Mutating a minibinder against a Corynebacterium death-on-curing toxin

The target is a death-on-curing family toxin from a type II toxin-antitoxin system of Corynebacterium.

Target sequence: MTGSSPQCLPVDTVIAINKQQTRGRGCLLDYGGLDAALCAPFQEFFGHRRCSSIYEEAAVVLFELATRHPFSDGNKRTAWVVAAVHLNRRGVTVVAEQSEVVELVVDVVCHRISSSDLTLWFVNHSSRL

Starting binder sequence: MASAAEALVRIFRSLFPDEDSSLVDALADFLRKREAAGESLEEIADSFVLFIFENVESISIDTIHRVFQALNRFVREMERRRRRR

This is the structural model for those sequences.
């Protein structure tokens, strides 16, 4: 079956996430940036996928959304929810306390965590169904 | 056998028992239209998620987790039913 967009989630779903998370205040400022962020985990070079696991895919989309800032508000929270939902759609659940999540996302925005360490964080805080 | 729309409406009621019947009816209509249009199980599940984020006020991370746990079980059950015949 073809047909899947090479994106973590449909663009409309991510816009709805942002609206819900910001109680209607957020709006999309940069469609191209959002689209690029959602496609980024599925990039390939010479037949080699950028990401080797679903955890790396979640890490990449979190970084891309948090740093590209495609929304007027709620970019950090939206980025987290998108990454978590991506894993959930793949049958994996993220279990972490809210304070841990806030600290993680601050580390991402402040460039204090590498992509590989973020991937490992997802591995260590996820469980299968 | 129960349709995907009917099963997902029951899941919604279980996850959001305090939502009023008008929202539940809107969900049912939304999903039935997509099912009648021939959407795949995956597409209908995506539509369910979209509806929740568009219409349910304030959702915690734990609630998002429960939504996807229920969806993952639903999809696995529907796939099993196809195999059993």
């Amino acid at each position: 079956m073809t047909g899947s967009s090479p994106q973590c989630l449909p663009v409309d779903t991510v816009i709805a996430i942002n609206k819900q998370q910001t109680r209607g205040r957020g709006c999309l400022l940069d469609y191209g940036g959002l689209d690029a962020a959602l496609c980024a985990p599925f990039q390939e070079f010479f037949g080699h996928r950028r990401c080797s696991s679903i955890y790396e895919e979640a890490a990449v989309v979190l970084f891309e959304l948090a740093t590209r800032h495609p929304f007027s508000d709620g970019n950090k929270r939206t980025a987290w929810v998108v990454a978590a939902v991506h894993l959930n759609r793949r049958g994996v659940t993220v279990v972490a306390e809210q304070s841990e999540v806030v600290e993680l996302v601050v580390d991402v925005v402040c460039h204090r965590i590498s992509s590989s360490d973020l991937t490992l964080w997802f591995v260590n805080h996820s469980s299968r169904l | 056998m129960a349709s995907a729309a009917e099963a997902l409406v029951r899941i919604f009621r279980s996850l959001f028992p305090d939502e009023d019947s008008s929202l539940v009816d809107a969900l049912a209509d939304f999903l039935r239209k997509r099912e009648a249009a021939g959407e795949s199980l995956e597409e209908i599940a995506d539509s369910f998620v979209l509806f929740i984020f568009e219409n349910v006020e304030s959702i915690s991370i734990d609630t998002i987790h429960r939504v996807f746990q229920a969806l993952n079980r639903f999809v696995r059950e529907m796939e099993r039913r196809r195999r059993r015949r």

Every structure and every effect on binding described here comes from computation, not experiment.

1. The first round, F53S/V56S/S58T/I61S, is expected to hurt binding relative to the starting design, our initial baseline. In that design the binder's Phe53, on helix 3, rests against target Ala16, Ile17 and Gln20, while the other three residues only graze the target. The variant cannot be placed reliably, plausibly because the serines strip away too much hydrophobic surface.

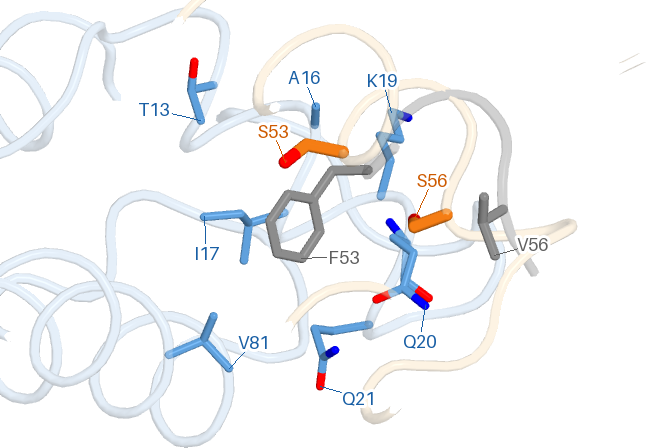
F53S and V56S overlaid on the baseline pose, with old side chains gray, new ones orange, and target residues, including Ala16, Ile17 and Gln20, blue. Throughout, dashed lines are the polar contacts of just the one model drawn; the text counts only contacts that most of the models share.

2. F53W/I61K is computed to be unfavorable, and no dependable binding mode emerges. Tryptophan may be too bulky where Phe53 meets the target helix, and lysine brings a charge to binder helix 4 near the target's nonpolar Trp80 and Val81. Either mutation could be responsible.

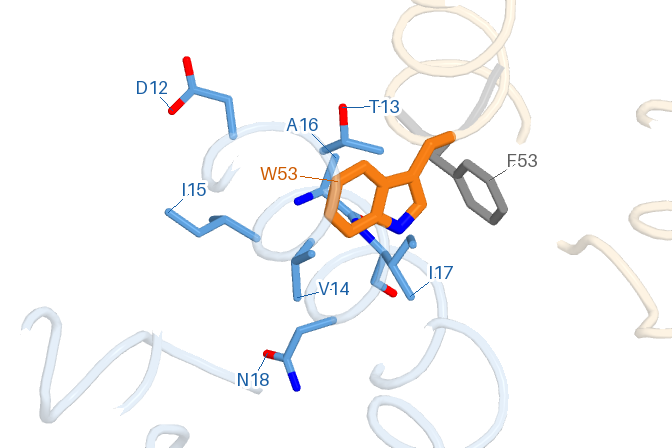
F53W overlaid on the baseline pose, beside target residues Asp12 through Asn18.

3. Next comes D46E/V49P/F53W/R76Y, which is expected to hurt. The baseline's Asp46 forms a salt bridge with target Arg89, but the variant's position is too uncertain to say whether glutamate keeps it. Proline at 49 is a natural suspect, since it removes a backbone hydrogen bond donor within helix 3, though Trp53 is also present again.

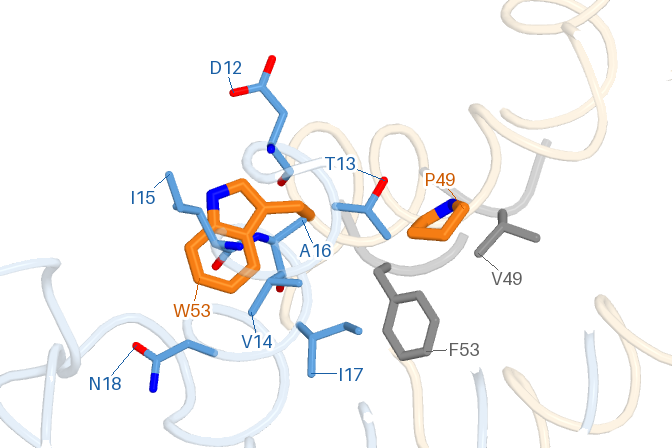
F53W and V49P on the baseline pose, near target Thr13, Ala16 and Ile17.

4. Mutating helix 4 with I61Y/I64M/F68E/R76I is computed to be unfavorable. In the baseline, Ile64 contacts target Val81, and Phe68 lies across target Val85, Asn88 and Arg89. The variant has no well-defined placement. Partly burying a carboxylate where the ring sat would probably be costly, even with an arginine nearby.

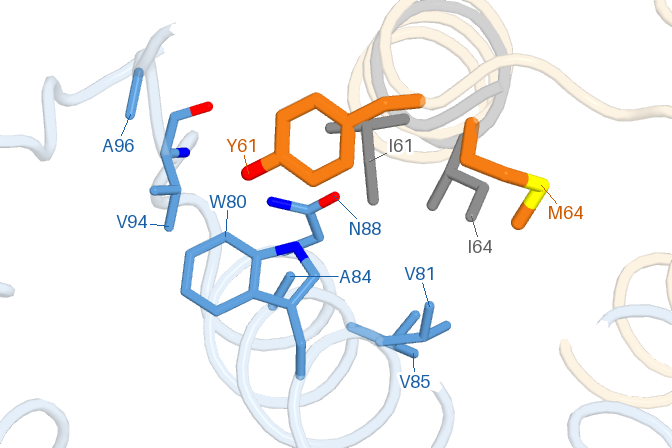
I61Y and I64M superposed on the baseline, with target Trp80, Val81, Ala84 and Val85.

5. E57V/S58Q/F68Q is expected to hurt as well. Binder loop residues 57 and 58 only brush the target, so losing the Phe68 ring seems the likelier reason that no convincing complex forms. Glutamine is neutral, which hints that the trouble at 68 goes beyond charge.

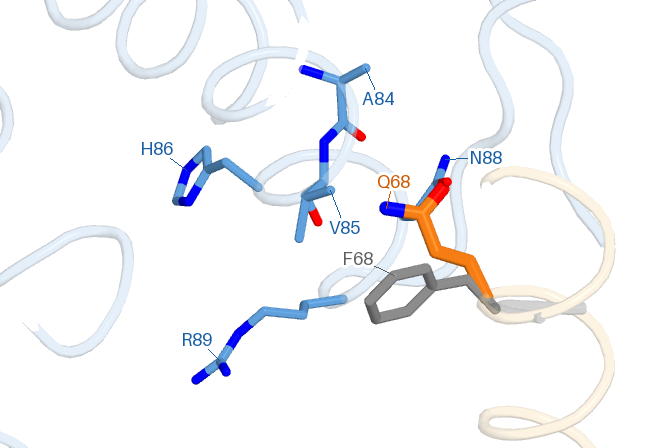
F68Q on the baseline pose, facing target Val85, Asn88 and Arg89.

6. The pair E57P/H65Q is computed to be strongly favorable and becomes the baseline. On helix 4, His65 touched and hydrogen-bonded to target Thr93; Gln65 instead lies against target Asn88, hydrogen-bonding to it and to the backbone of target Val94. A flexible amide seems well suited to these polar groups. Pro57, like the glutamate, hardly meets target Gln20, but it may steady the loop, as the backbones of binder Val56 and Ile59 now bond to target Gln20 and Gln21, respectively. Binder Gln69 picks up a hydrogen bond to target Thr93. The gain comes despite the binder losing its Asp46 salt bridge and its Asn72 contacts with target Asn88 and Leu129.

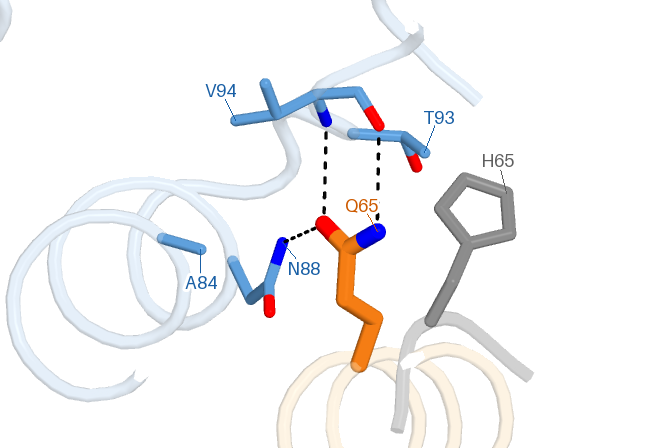
H65Q with target Ala84, Asn88, Thr93 and Val94.

7. On this new baseline, V56L/S58Y/F68I is expected to hurt badly, and the binder no longer docks with any certainty. Isoleucine keeps position 68 hydrophobic, but its branched shape may not cover target Val85, Asn88 and Arg89 as a flat ring does. The larger loop residues could also disturb the backbone bond from binder Val56 to target Gln20.

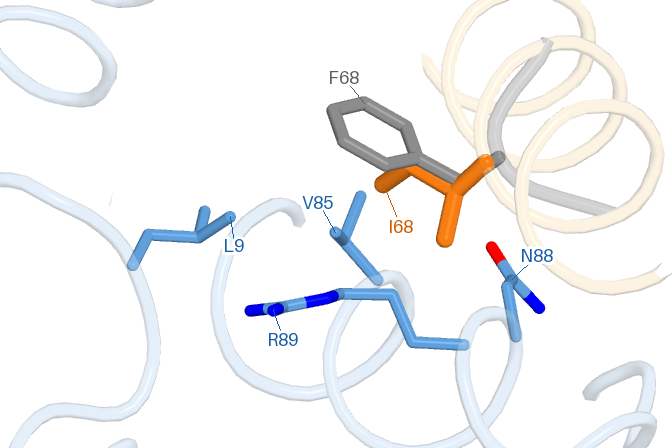
F68I overlaid on the baseline pose, among target Leu9, Val85, Asn88 and Arg89.

8. E42A/F68S/Q69V/R76K is computed to be very unfavorable, leaving no trustworthy complex. Binder Glu42 and Arg76 make little contact in the baseline, so suspicion falls on the other mutations: serine removes the ring at 68, and valine cannot reproduce the side-chain hydrogen bonding of Gln69, whose partner is target Thr93.

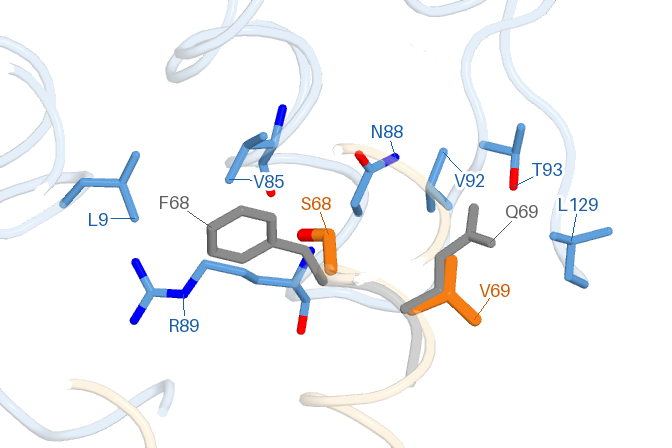
F68S and Q69V on the baseline pose, with target Val85, Asn88, Arg89 and Thr93.

9. F53Y/I59V/F68Y is expected to help, and all three mutations are carried forward. Tyr68 covers target Val85, Asn88 and Arg89 just as phenylalanine did. Tyr53 keeps its packing on target Ile17, though not on Ala16 or Gln20, and bonds to Gln20 through its backbone. Val59 still leans on target Gln20 and moves its backbone bond there from Gln21. Elsewhere, binder Asp46 regains target Arg89 and touches Pro10, binder Ile61 replaces Ile64 against target Val81, and binder Gln65 lets go of target Asn88. The benefit may come from this overall resettling, and no single mutation can be credited.

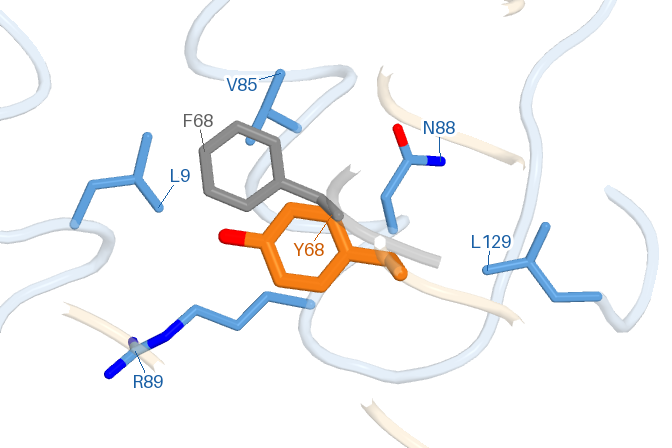
F68Y with target Leu9, Val85, Asn88, Arg89 and Leu129.

10. With L50M/S58R/I61F, the computed effect is strongly unfavorable. Met50 adds target Thr13 to the Asp12 contact that leucine made, Arg58 stays marginal, and Phe61 meets target Ala84 and Val94 in place of Val81. Binder Gln65 trades its hydrogen bond with target Thr93 for one with Asn88, and binder Glu42 even gains a salt bridge to target Arg89. These contacts do not explain so large a loss.

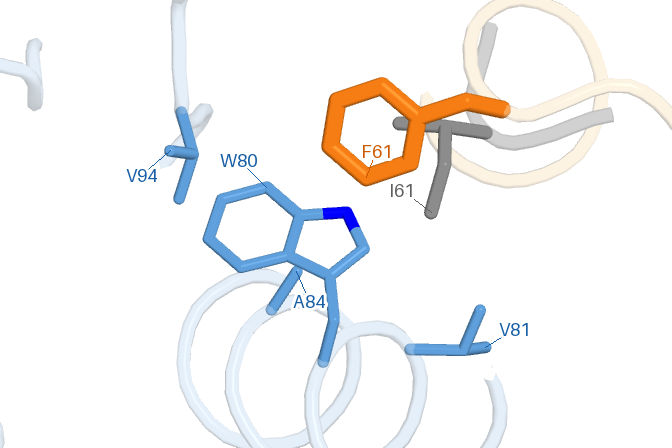
I61F beside target Trp80, Val81, Ala84 and Val94.

11. L50Y/S58G/I61L/A70P is computed to be favorable, giving a new baseline. Tyr50 spans target Asp12 and Ala16, where leucine reached only Asp12. Leu61 sits against target Trp80 and Ala84 instead of Val81, and binder Gln69 gains contact with target Leu129. Better packing against both target helices is a reasonable reading. Gly58 remains peripheral, and Pro70 has no steady target contact, so its survival is no argument for putting proline in a helix.

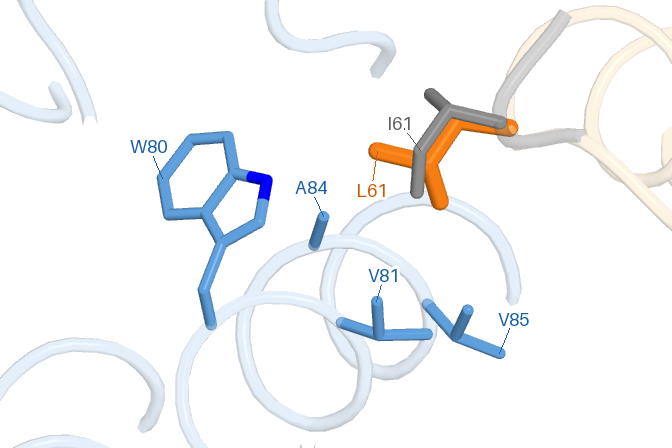
I61L beside target Trp80, Val81, Ala84 and Val85.

12. D29R/Q69V is predicted to be neutral, so the baseline stays. Position 29, on binder helix 2, makes no lasting contact with either charge. Val69 touches target Leu129 as glutamine did, suggesting that this contact needs no amide. Binder Gln65 loses its packing against target Thr93 with no evident net cost.

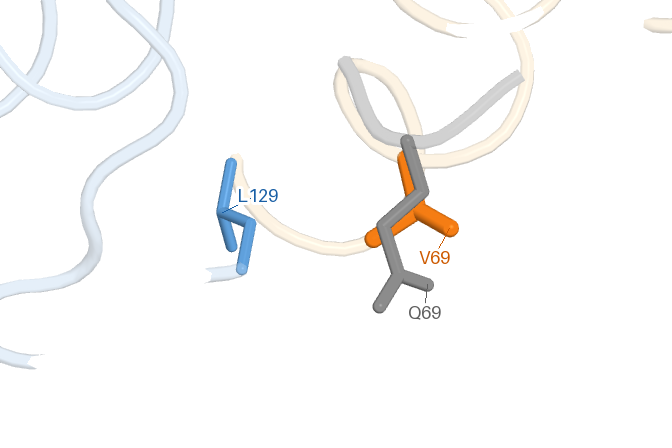
Q69V next to target Leu129.

13. Q65M/Y68F/N72G/R76F is expected to hurt considerably, and the variant finds no reliable position. Methionine lacks the amide with which binder Gln65 bonds to target Thr93. Glycine removes the Asn72 side chain, which in this baseline again bonds to the backbone of target Asn88, and may also loosen helix 4. Since earlier baselines accommodate Phe68, these polar losses are the likelier cause.

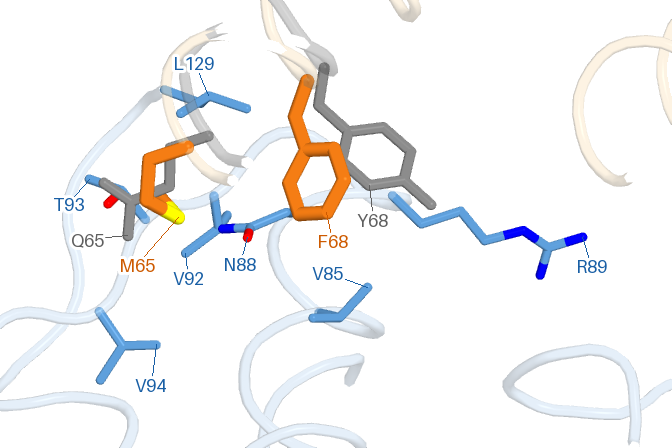
Y68F and Q65M superposed on the baseline, near target Val85, Asn88, Arg89 and Thr93.

14. D46I/Y50K/Y68Q comes out as highly unfavorable in the computation. It removes the carboxylate paired with target Arg89, the ring on target Asp12 and Ala16, and the ring on target Val85, Asn88 and Arg89. Lys50 could in principle pair with target Asp12, but there is no credible complex in which to check.

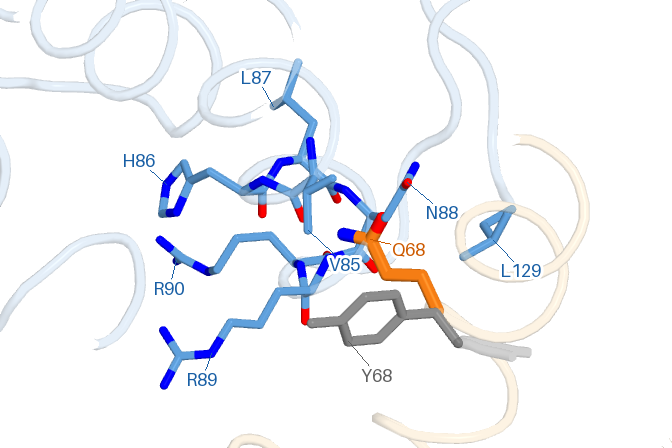
Y68Q on the baseline pose, with target Val85 through Arg90 and Leu129.

15. Y53L/P57Q is expected to make little difference and is not kept. Leu53 preserves the contact with target Ile17 and the backbone bond to Gln20, and adds Ala16, so an aromatic ring appears dispensable here. Gln57 is as peripheral as proline, which suggests that the loop, at least by now, does not depend on proline's rigidity.

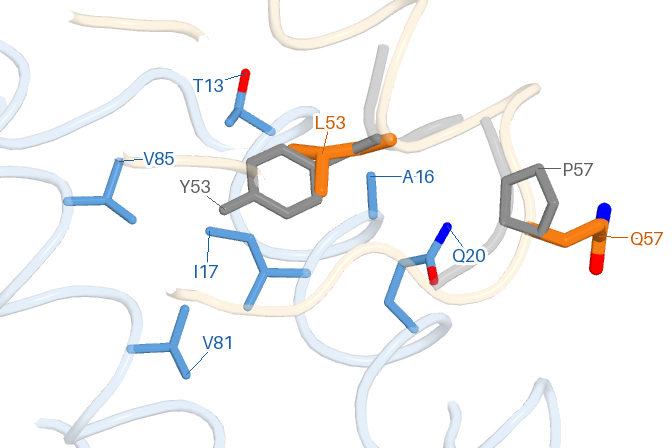
Y53L and P57Q with target Thr13, Ala16, Ile17 and Gln20.

16. D46V/I52S/G58Q is computed to be very unfavorable, with no well-determined docking. Valine cannot replace the salt bridge from binder Asp46 to target Arg89, although the round 6 design manages without it. Binder Ile52 and Gly58 scarcely reach the target, so their mutations might act through the stability of helix 3 or the shape of the loop.

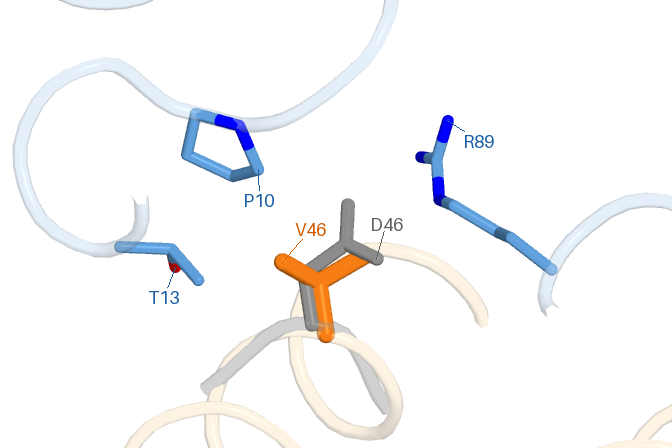
D46V overlaid on the baseline pose, near target Pro10, Thr13 and Arg89.

The best design is that of round 11, carrying L50Y/F53Y/E57P/S58G/I59V/I61L/H65Q/F68Y/A70P. Its interface is confidently modelled, and it is predicted to bind far better than the starting design.

Final binder sequence: MASAAEALVRIFRSLFPDEDSSLVDALADFLRKREAAGESLEEIADSFVYFIYENVPGVSLDTIQRVYQPLNRFVREMERRRRRR

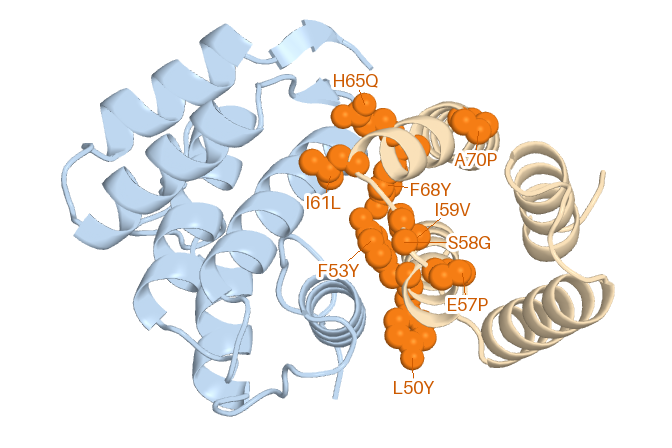
The final complex, with the target pale blue, the binder pale orange, and side chains that differ from the start as orange spheres.

On binder helix 4, the predictions favor tyrosine or phenylalanine at 68, lying over target Val85, Asn88 and Arg89. Around it they favor leucine at 61 against target Trp80 and Ala84, and amides at 65 and 72 for hydrogen bonds to target Thr93 and the Asn88 backbone. Glutamine or valine serves at 69, against target Leu129.

On helix 3, they favor aspartate at 46 opposite target Arg89, tyrosine at 50 over target Asp12 and Ala16, and a largely hydrophobic residue such as tyrosine or leucine at 53 against target Ile17. The binder backbone at 53, 56 and 59 should stay positioned to bond with target Gln20.

The clearest thing to avoid is a nonaromatic residue at 68, as every variant with one fares worse. Serine or tryptophan at 53, polar or aromatic residues at 61, and removal of the amides at 65 and 72 also accompany predicted losses. All of these come with other mutations, so each remains an inference.